# Minibinder variants against Mini-ribonuclease 3

The target is Mini-ribonuclease 3 from an unclassified Paenibacillus.

Target sequence: MTGHLDNGDGSEVVVSGVNPLALHHPPKKSGLVNPVVLAYMGDAVFELLVRQYLISLPNNKSHHLHKEATKMVSAKAQRELLERWLPHLTEEESDIVRRGRNTKSGAPPKNADPADYRKATALECLVGYLYFEGRLERLGELFHIALADRE

Starting binder sequence: SPEERLGRRIMRYLRRRFRRLVNGPDPDPREIERVFLDMIAALLEYPPDPEAQAIANELYFAYKEWKRRR

The predicted pose of the binder on its target:
Amino acid sequence: MTGHLDNGDGSEVVVSGVNPLALHHPPKKSGLVNPVVLAYMGDAVFELLVRQYLISLPNNKSHHLHKEATKMVSAKAQRELLERWLPHLTEEESDIVRRGRNTKSGAPPKNADPADYRKATALECLVGYLYFEGRLERLGELFHIALADRE
Amino acid sequence: SPEERLGRRIMRYLRRRFRRLVNGPDPDPREIERVFLDMIAALLEYPPDPEAQAIANELYFAYKEWKRRR
């Protein structure tokens, strides 16, 4: 389940790719999985992160939970979040984002900002990638950075 | 390659079917979910060429928009 945890001596904790929910892995290495397939899983994982966060807040009315959840998972919010992540990404993570963004579009959605939906998909692609790689602590770090900006 | 051409034909079919379902009156959500999952399955089975990939990206976004409005 877990790798190394934070100790009492100020040493940096390294948590290697262990994901106890990774009962099934796609038939390819995560970096070879199609970006849309990664985004399909990343959508679910991102929703999980959002819901965990919202339930942890003292505000518990259903109208507020629905409104905040819808806002946080919107294409605009996901684009803005990805932009906040970019300076913190490793080369490997940046490559995954680029793959999720570099799509040849046949017909963009009418009236949609093409950059918004491409970047939202790229965010979900990275989330799915890290999930399958078992990098749950890294996912938490990235999600936490974005929450600091919302304050 | 023959696999890429088949994958492209499948993606074009799935896009047509998706559009027909979502533009029709009161479509069966189970059919829309099946089209989306058939797309995922095709991406797992066949290497996409650039057109097939573009269709998949389009369908992914359209499916997400449809699901959000439900």

All structures and binding outcomes described here are predicted by computation, and none has been measured in a laboratory.

## 1. A54T

If A54T is made, binding to the target is likely to be comparable. In the binder's helix 3, Ala54 rests against the target's loop residues Lys104 and Ser105. The larger, branched threonine finds no lasting partner, and the salt bridge from binder Lys67 to target Asp43 also disappears. These contacts therefore seem to contribute little. The starting design remains the incumbent, the best design so far, on which each new variant is built.

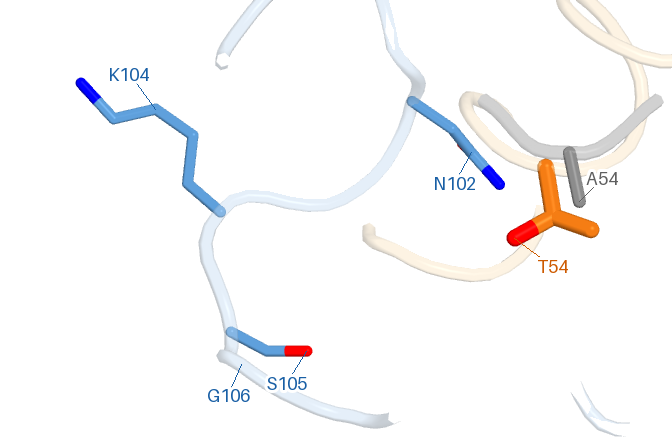
The A54T swap, with the old side chain in gray, the new one in orange, and target Asn102, Lys104, Ser105 and Gly106 in blue. Throughout, dashed lines are the polar contacts of just the one model drawn; the text follows the consensus of the predictions, so the two can differ.

## 2. P48V and Y60V

The variant with P48V and Y60V shows reduced predicted binding. Binder Tyr60 lies against target Val36, Ala39 and Thr121, and hydrogen bonds to Glu124 and the Ala39 backbone. Valine, short and without a hydroxyl, keeps only Val36, and binder Ala54 also loses target Lys104. Binder loop position 48 grazes target Asn34 before and after. Losing the tyrosine is the likelier cause, though the swaps are not tested separately.

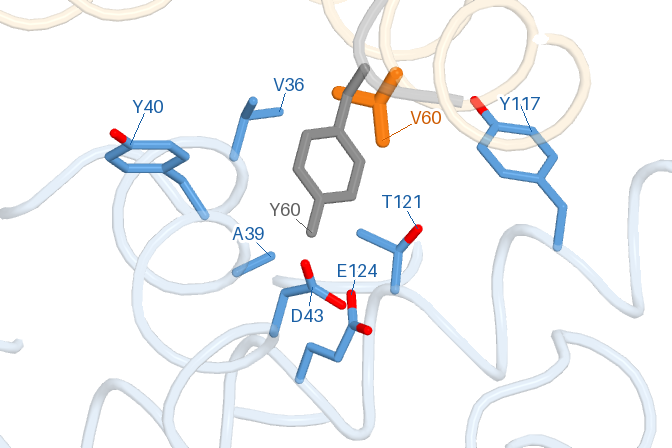
The Y60V swap, with target Val36, Ala39, Thr121 and Glu124 among the residues drawn.

## 3. L43M

Binding-wise, the L43M variant is predicted to be impaired. Leu43, in the binder's helix 2, nestles against target Asn34, Val36 and Val37, whereas methionine touches only Asn34. Binder Ile40 also loses target Val37 and binder Ala54 loses target Lys104, although binder Phe61 gains target Thr121. Both side chains are hydrophobic, so leucine's branched shape probably matters here.

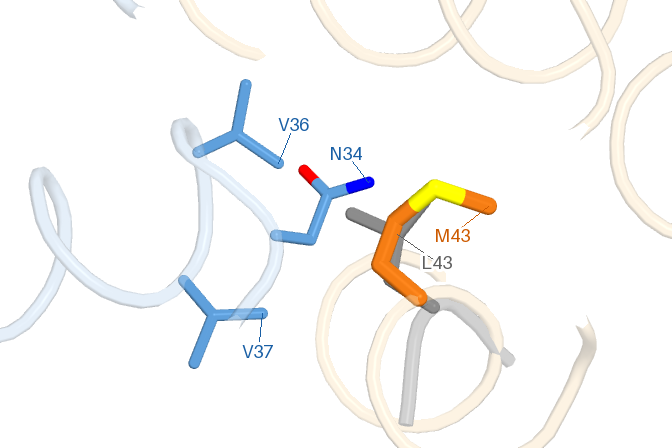
The L43M swap beside target Asn34, Val36 and Val37.

## 4. L43S

If you make L43S in this binder, predicted binding goes down sharply. Serine keeps target Asn34 but gives up Val36 and Val37. The binder also loses the Ile40 contact with target Val37, the Gln53 hydrogen bond to target Asn34 and the Lys67 salt bridge. A small polar side chain probably leaves the valines poorly covered and loosens the surrounding interface.

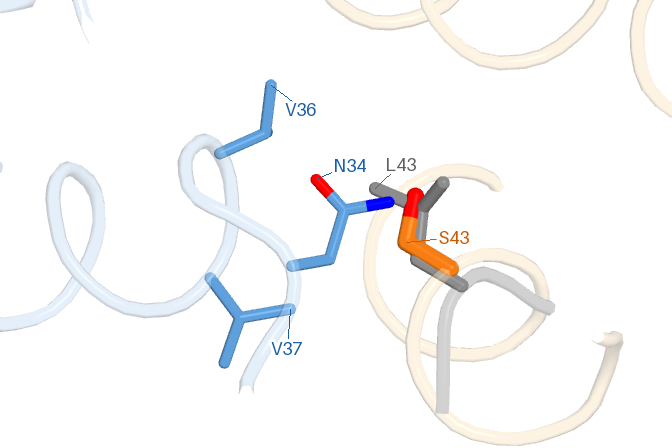
The L43S swap with target Asn34, Val36 and Val37.

## 5. I40R and Y60K

If I40R and Y60K are made together, binding is likely to be far poorer. In the incumbent, binder Ile40 covers target Val37 and Tyr40, while binder Tyr60 supplies both ring packing and hydrogen bonds. The variant cannot be placed reliably on the target, so its contacts are unknown. Burying positive charges against these largely nonpolar surfaces is plausibly costly, but neither swap can be blamed alone.

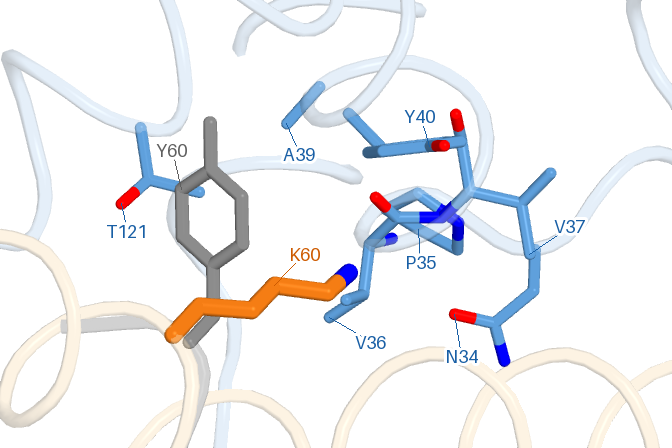
The Y60K swap, with the variant superimposed on the incumbent's pose near target Val36, Ala39, Tyr40 and Thr121.

## 6. L44T

The L44T variant shows essentially unchanged binding in the prediction. Binder Leu44 touches target Val37, and threonine meets target Pro27 instead. The binder's Ala54 loses target Lys104, and its Lys67 salt bridge goes too. Position 44 appears to accept a small polar residue much more readily than position 43. With no gain, the swap is not kept.

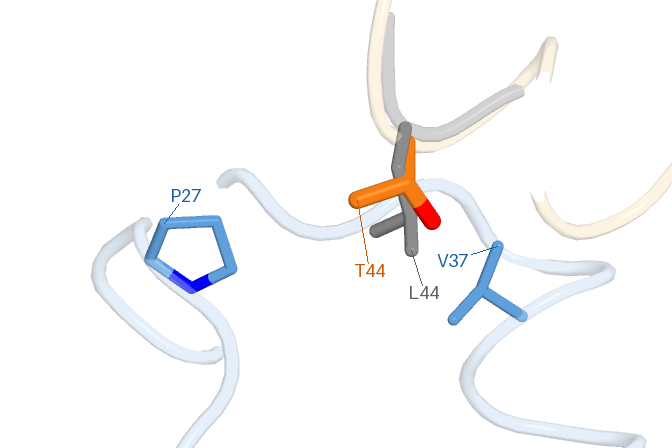
The L44T swap near target Pro27 and Val37.

## 7. L43F

Binding-wise, the L43F variant is expected to be severely impaired. Where binder Leu43 fits against target Asn34, Val36 and Val37, phenylalanine yields no dependable model of the complex. The rigid ring may be too bulky for the space, despite being nonpolar.

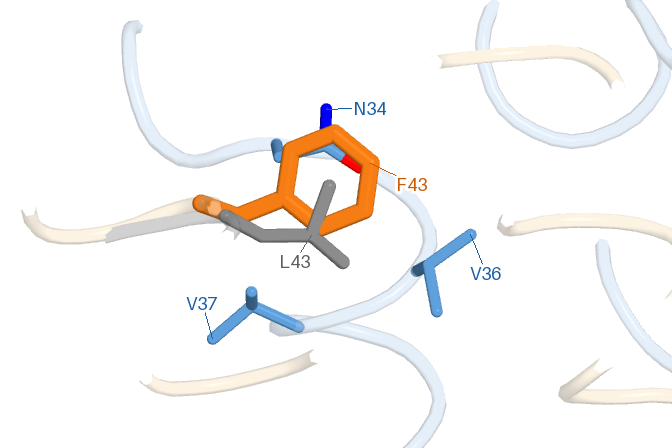
The L43F swap alongside target Asn34, Val36 and Val37.

## 8. E58F

If you make E58F, computed binding stays put. Glu58, in the binder's helix 3, only brushes target Ala107, and phenylalanine settles against that loop residue more fully. The added contact brings no clear benefit, perhaps because an alanine offers a large ring little surface to bury. The starting design is still the incumbent.

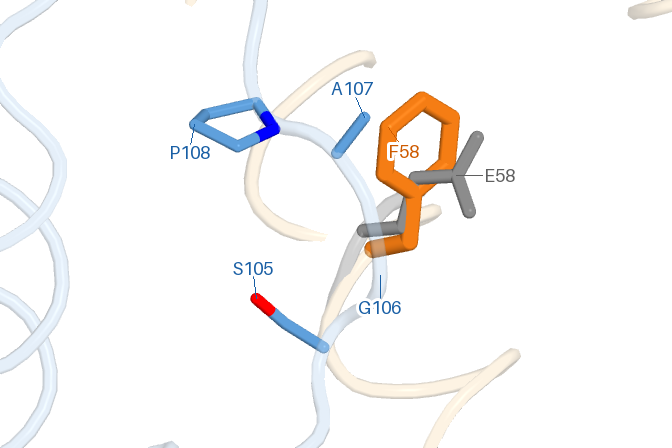
The E58F swap next to target Ser105, Gly106, Ala107 and Pro108.

## 9. L43D

If L43D is made, binding to the target is likely to be much poorer. The binder gives up the leucine that covers target Val36 and Val37, and no trustworthy bound arrangement emerges. Aspartate is short and charged, and it would probably have to shed water beside valines that offer no polar partner in return.

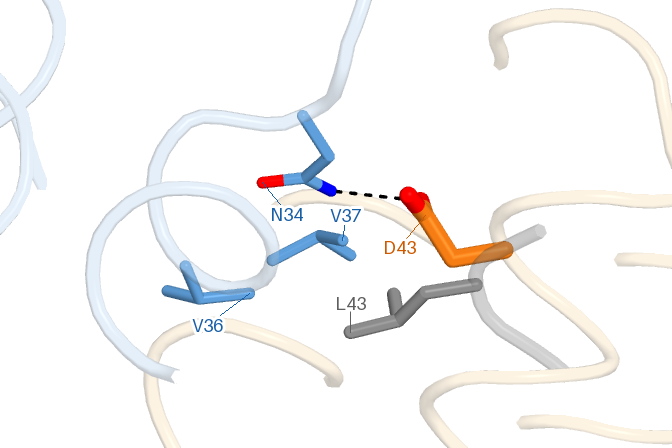
The L43D swap with target Asn34, Val36 and Val37.

## 10. L37F and N57P

The variant carrying L37F and N57P shows greatly reduced predicted binding. Binder Leu37 leans on target Tyr40, but phenylalanine holds no consistent contact. Binder Asn57 only skims target Val36 and Thr103, while the new Pro57 and its neighbor Ala56 both press against Val36. The binder's Gln53 hydrogen bond and Lys67 salt bridge are lost.

Proline lacks the backbone NH that helical hydrogen bonding needs, so it may distort helix 3. That effect cannot be separated from the lost packing on target Tyr40.

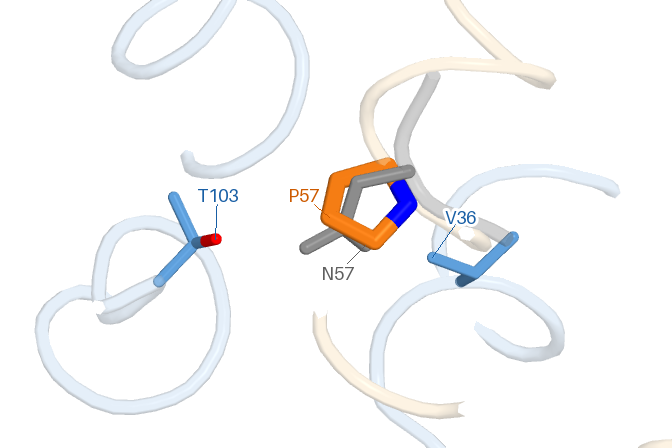
The N57P swap near target Val36 and Thr103.

## 11. L43W

Binding-wise, the L43W variant is heavily impaired in the prediction. With tryptophan replacing the binder leucine that sits on target Asn34, Val36 and Val37, the complex is too uncertain to read contacts from. As with phenylalanine, crowding is a reasonable inference.

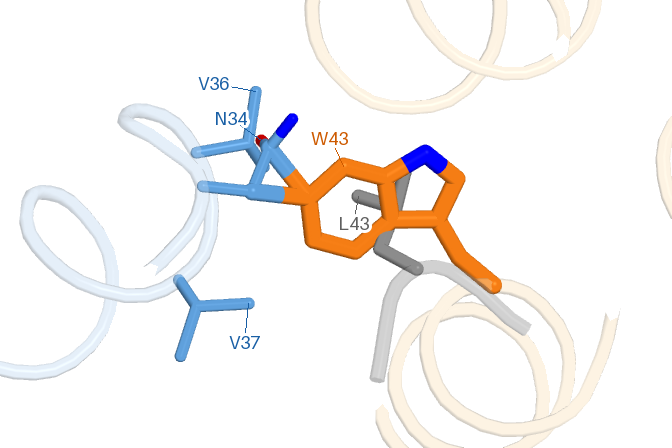
The L43W swap beside target Asn34, Val36 and Val37.

## 12. P48T

If you make P48T in this binder, predicted binding goes up. Proline and threonine alike make only glancing contact with target Asn34, and the binder's Lys67 salt bridge is lost, so the contacts do not explain the gain. One possibility is that a less constrained loop lets helices 2 and 3 seat better. This variant becomes the incumbent, and P48T is carried forward.

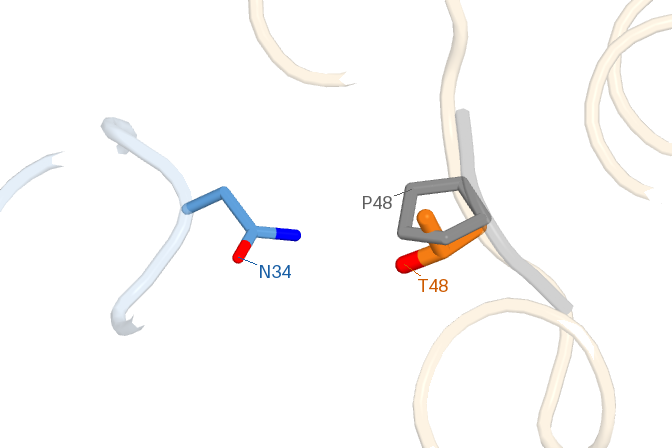
The P48T swap near target Asn34.

## 13. E65Q

If E65Q is added, binding is likely to be comparable to the new incumbent's. There, binder Glu65 lies against target Tyr117 and hydrogen bonds to it. Glutamine, similar in size but neutral, loses that interaction and just reaches target Pro109. The bond seems dispensable, possibly because water can replace it. The incumbent keeps Glu65.

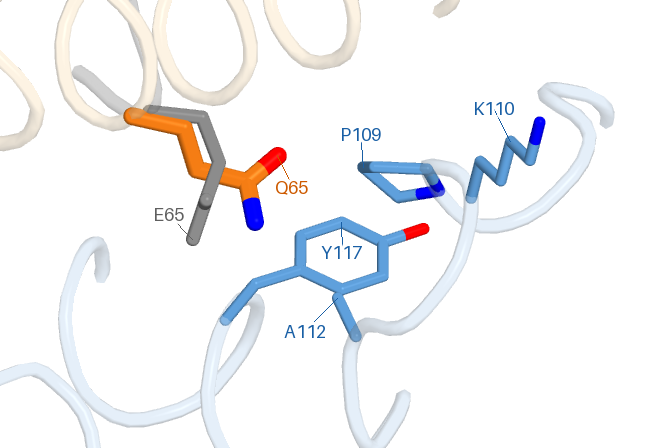
The E65Q swap with target Pro109, Lys110, Ala112 and Tyr117.

## 14. L43Y and L44F

The variant combining L43Y and L44F shows far weaker computed binding. Both binder leucines contact target Val37 in the incumbent, and the aromatic pair gives no reliable placement on the target. The result fits the earlier trouble with rings at binder position 43, although Phe44 may contribute as well.

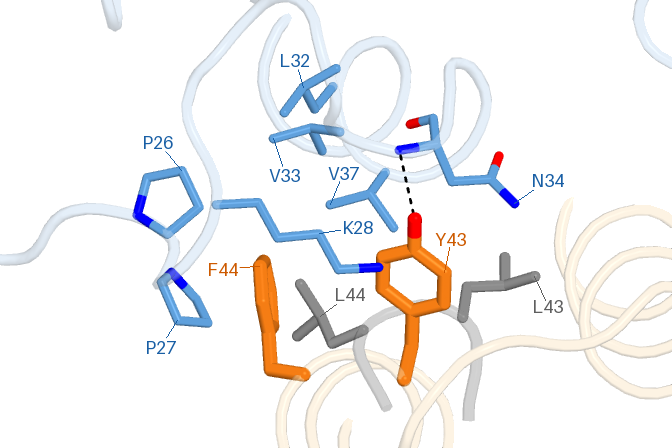
The L43Y and L44F swaps, with target residues including Pro26, Pro27, Asn34 and Val37.

## 15. L44Y

Binding-wise, the L44Y variant is predicted to be impaired. Tyrosine keeps the leucine's contact with target Val37 and adds Pro26 and Pro27, while binder Tyr60 gains target Tyr40. These extra contacts do not account for the decline. Fitting a large ring against the target's loop may carry a cost in strain or in burying the hydroxyl. The incumbent keeps Leu44.

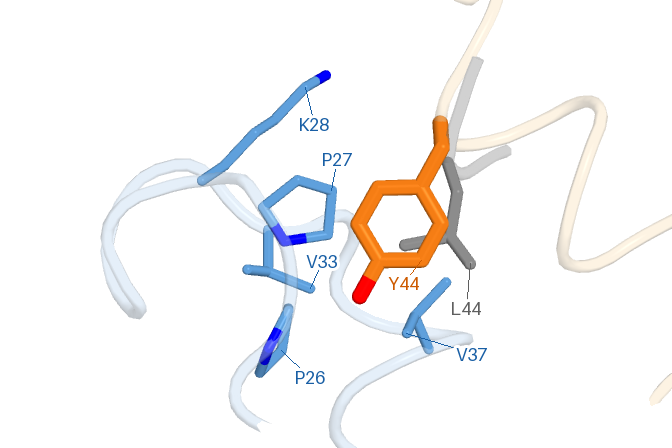
The L44Y swap among target Pro26, Pro27, Lys28, Val33 and Val37.

## 16. P50E and F61M

If you make P50E and F61M together, modelled binding goes up. Binder Pro50 has no regular partner on the target, whereas Glu50 lies against target Lys104. Their opposite charges may help, though no salt bridge is seen. Farther along helix 3, the incumbent's Phe61 touches target Tyr117, and the more flexible methionine reaches both Tyr117 and Pro109. Either swap or both could supply the gain, and both are kept.

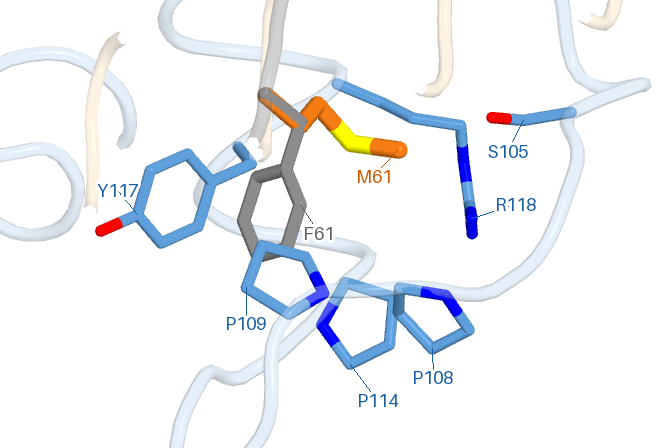
The F61M swap, with target Pro108, Pro109, Tyr117 and Arg118 among the residues drawn.

## The resulting design

The best design overall carries P48T, P50E and F61M. It is predicted to bind better than the starting design, and its interface is modelled with confidence.

Final binder sequence: SPEERLGRRIMRYLRRRFRRLVNGPDPDPREIERVFLDMIAALLEYPTDEEAQAIANELYMAYKEWKRRR

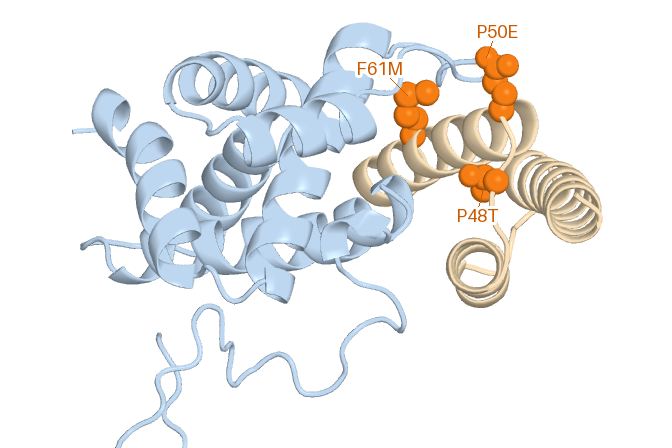
The whole final complex, with the target in pale blue, the binder in pale orange and the side chains that differ from the start as orange spheres.

## What this target wants from a binder

The predictions favor a hydrophobic face on binder helix 2, where Phe36, Leu37, Ile40, Leu43 and Leu44 together cover target Val36, Val37 and Tyr40. Binder position 43 is the clearest requirement, as leucine outperforms methionine and is far ahead of serine, aspartate and the aromatics tried. Position 44 tolerates threonine but fares worse with tyrosine.

On helix 3, they favor keeping Tyr60, which combines nonpolar packing with hydrogen bonds to target Glu124 and the Ala39 backbone, although it is only ever replaced alongside another swap. The best design also retains a hydrogen bond from binder Gln53 to target Asn34 and salt bridges from binder Lys64 to target Asp43 and Glu124, with neither position tested directly. Threonine is favored over proline at binder position 48, as is the pairing of Glu50 near target Lys104 with Met61 against target Pro109 and Tyr117. The swaps tried at binder positions 54, 58 and 65 make little difference, and the Lys67 salt bridge appears expendable.

The predictions argue against replacing binder Leu43 or putting a bulky ring at position 44. On the less direct evidence of paired swaps, they also discourage positive charges at binder positions 40 and 60, a short side chain at 60, and phenylalanine at 37 combined with a proline in the middle of helix 3.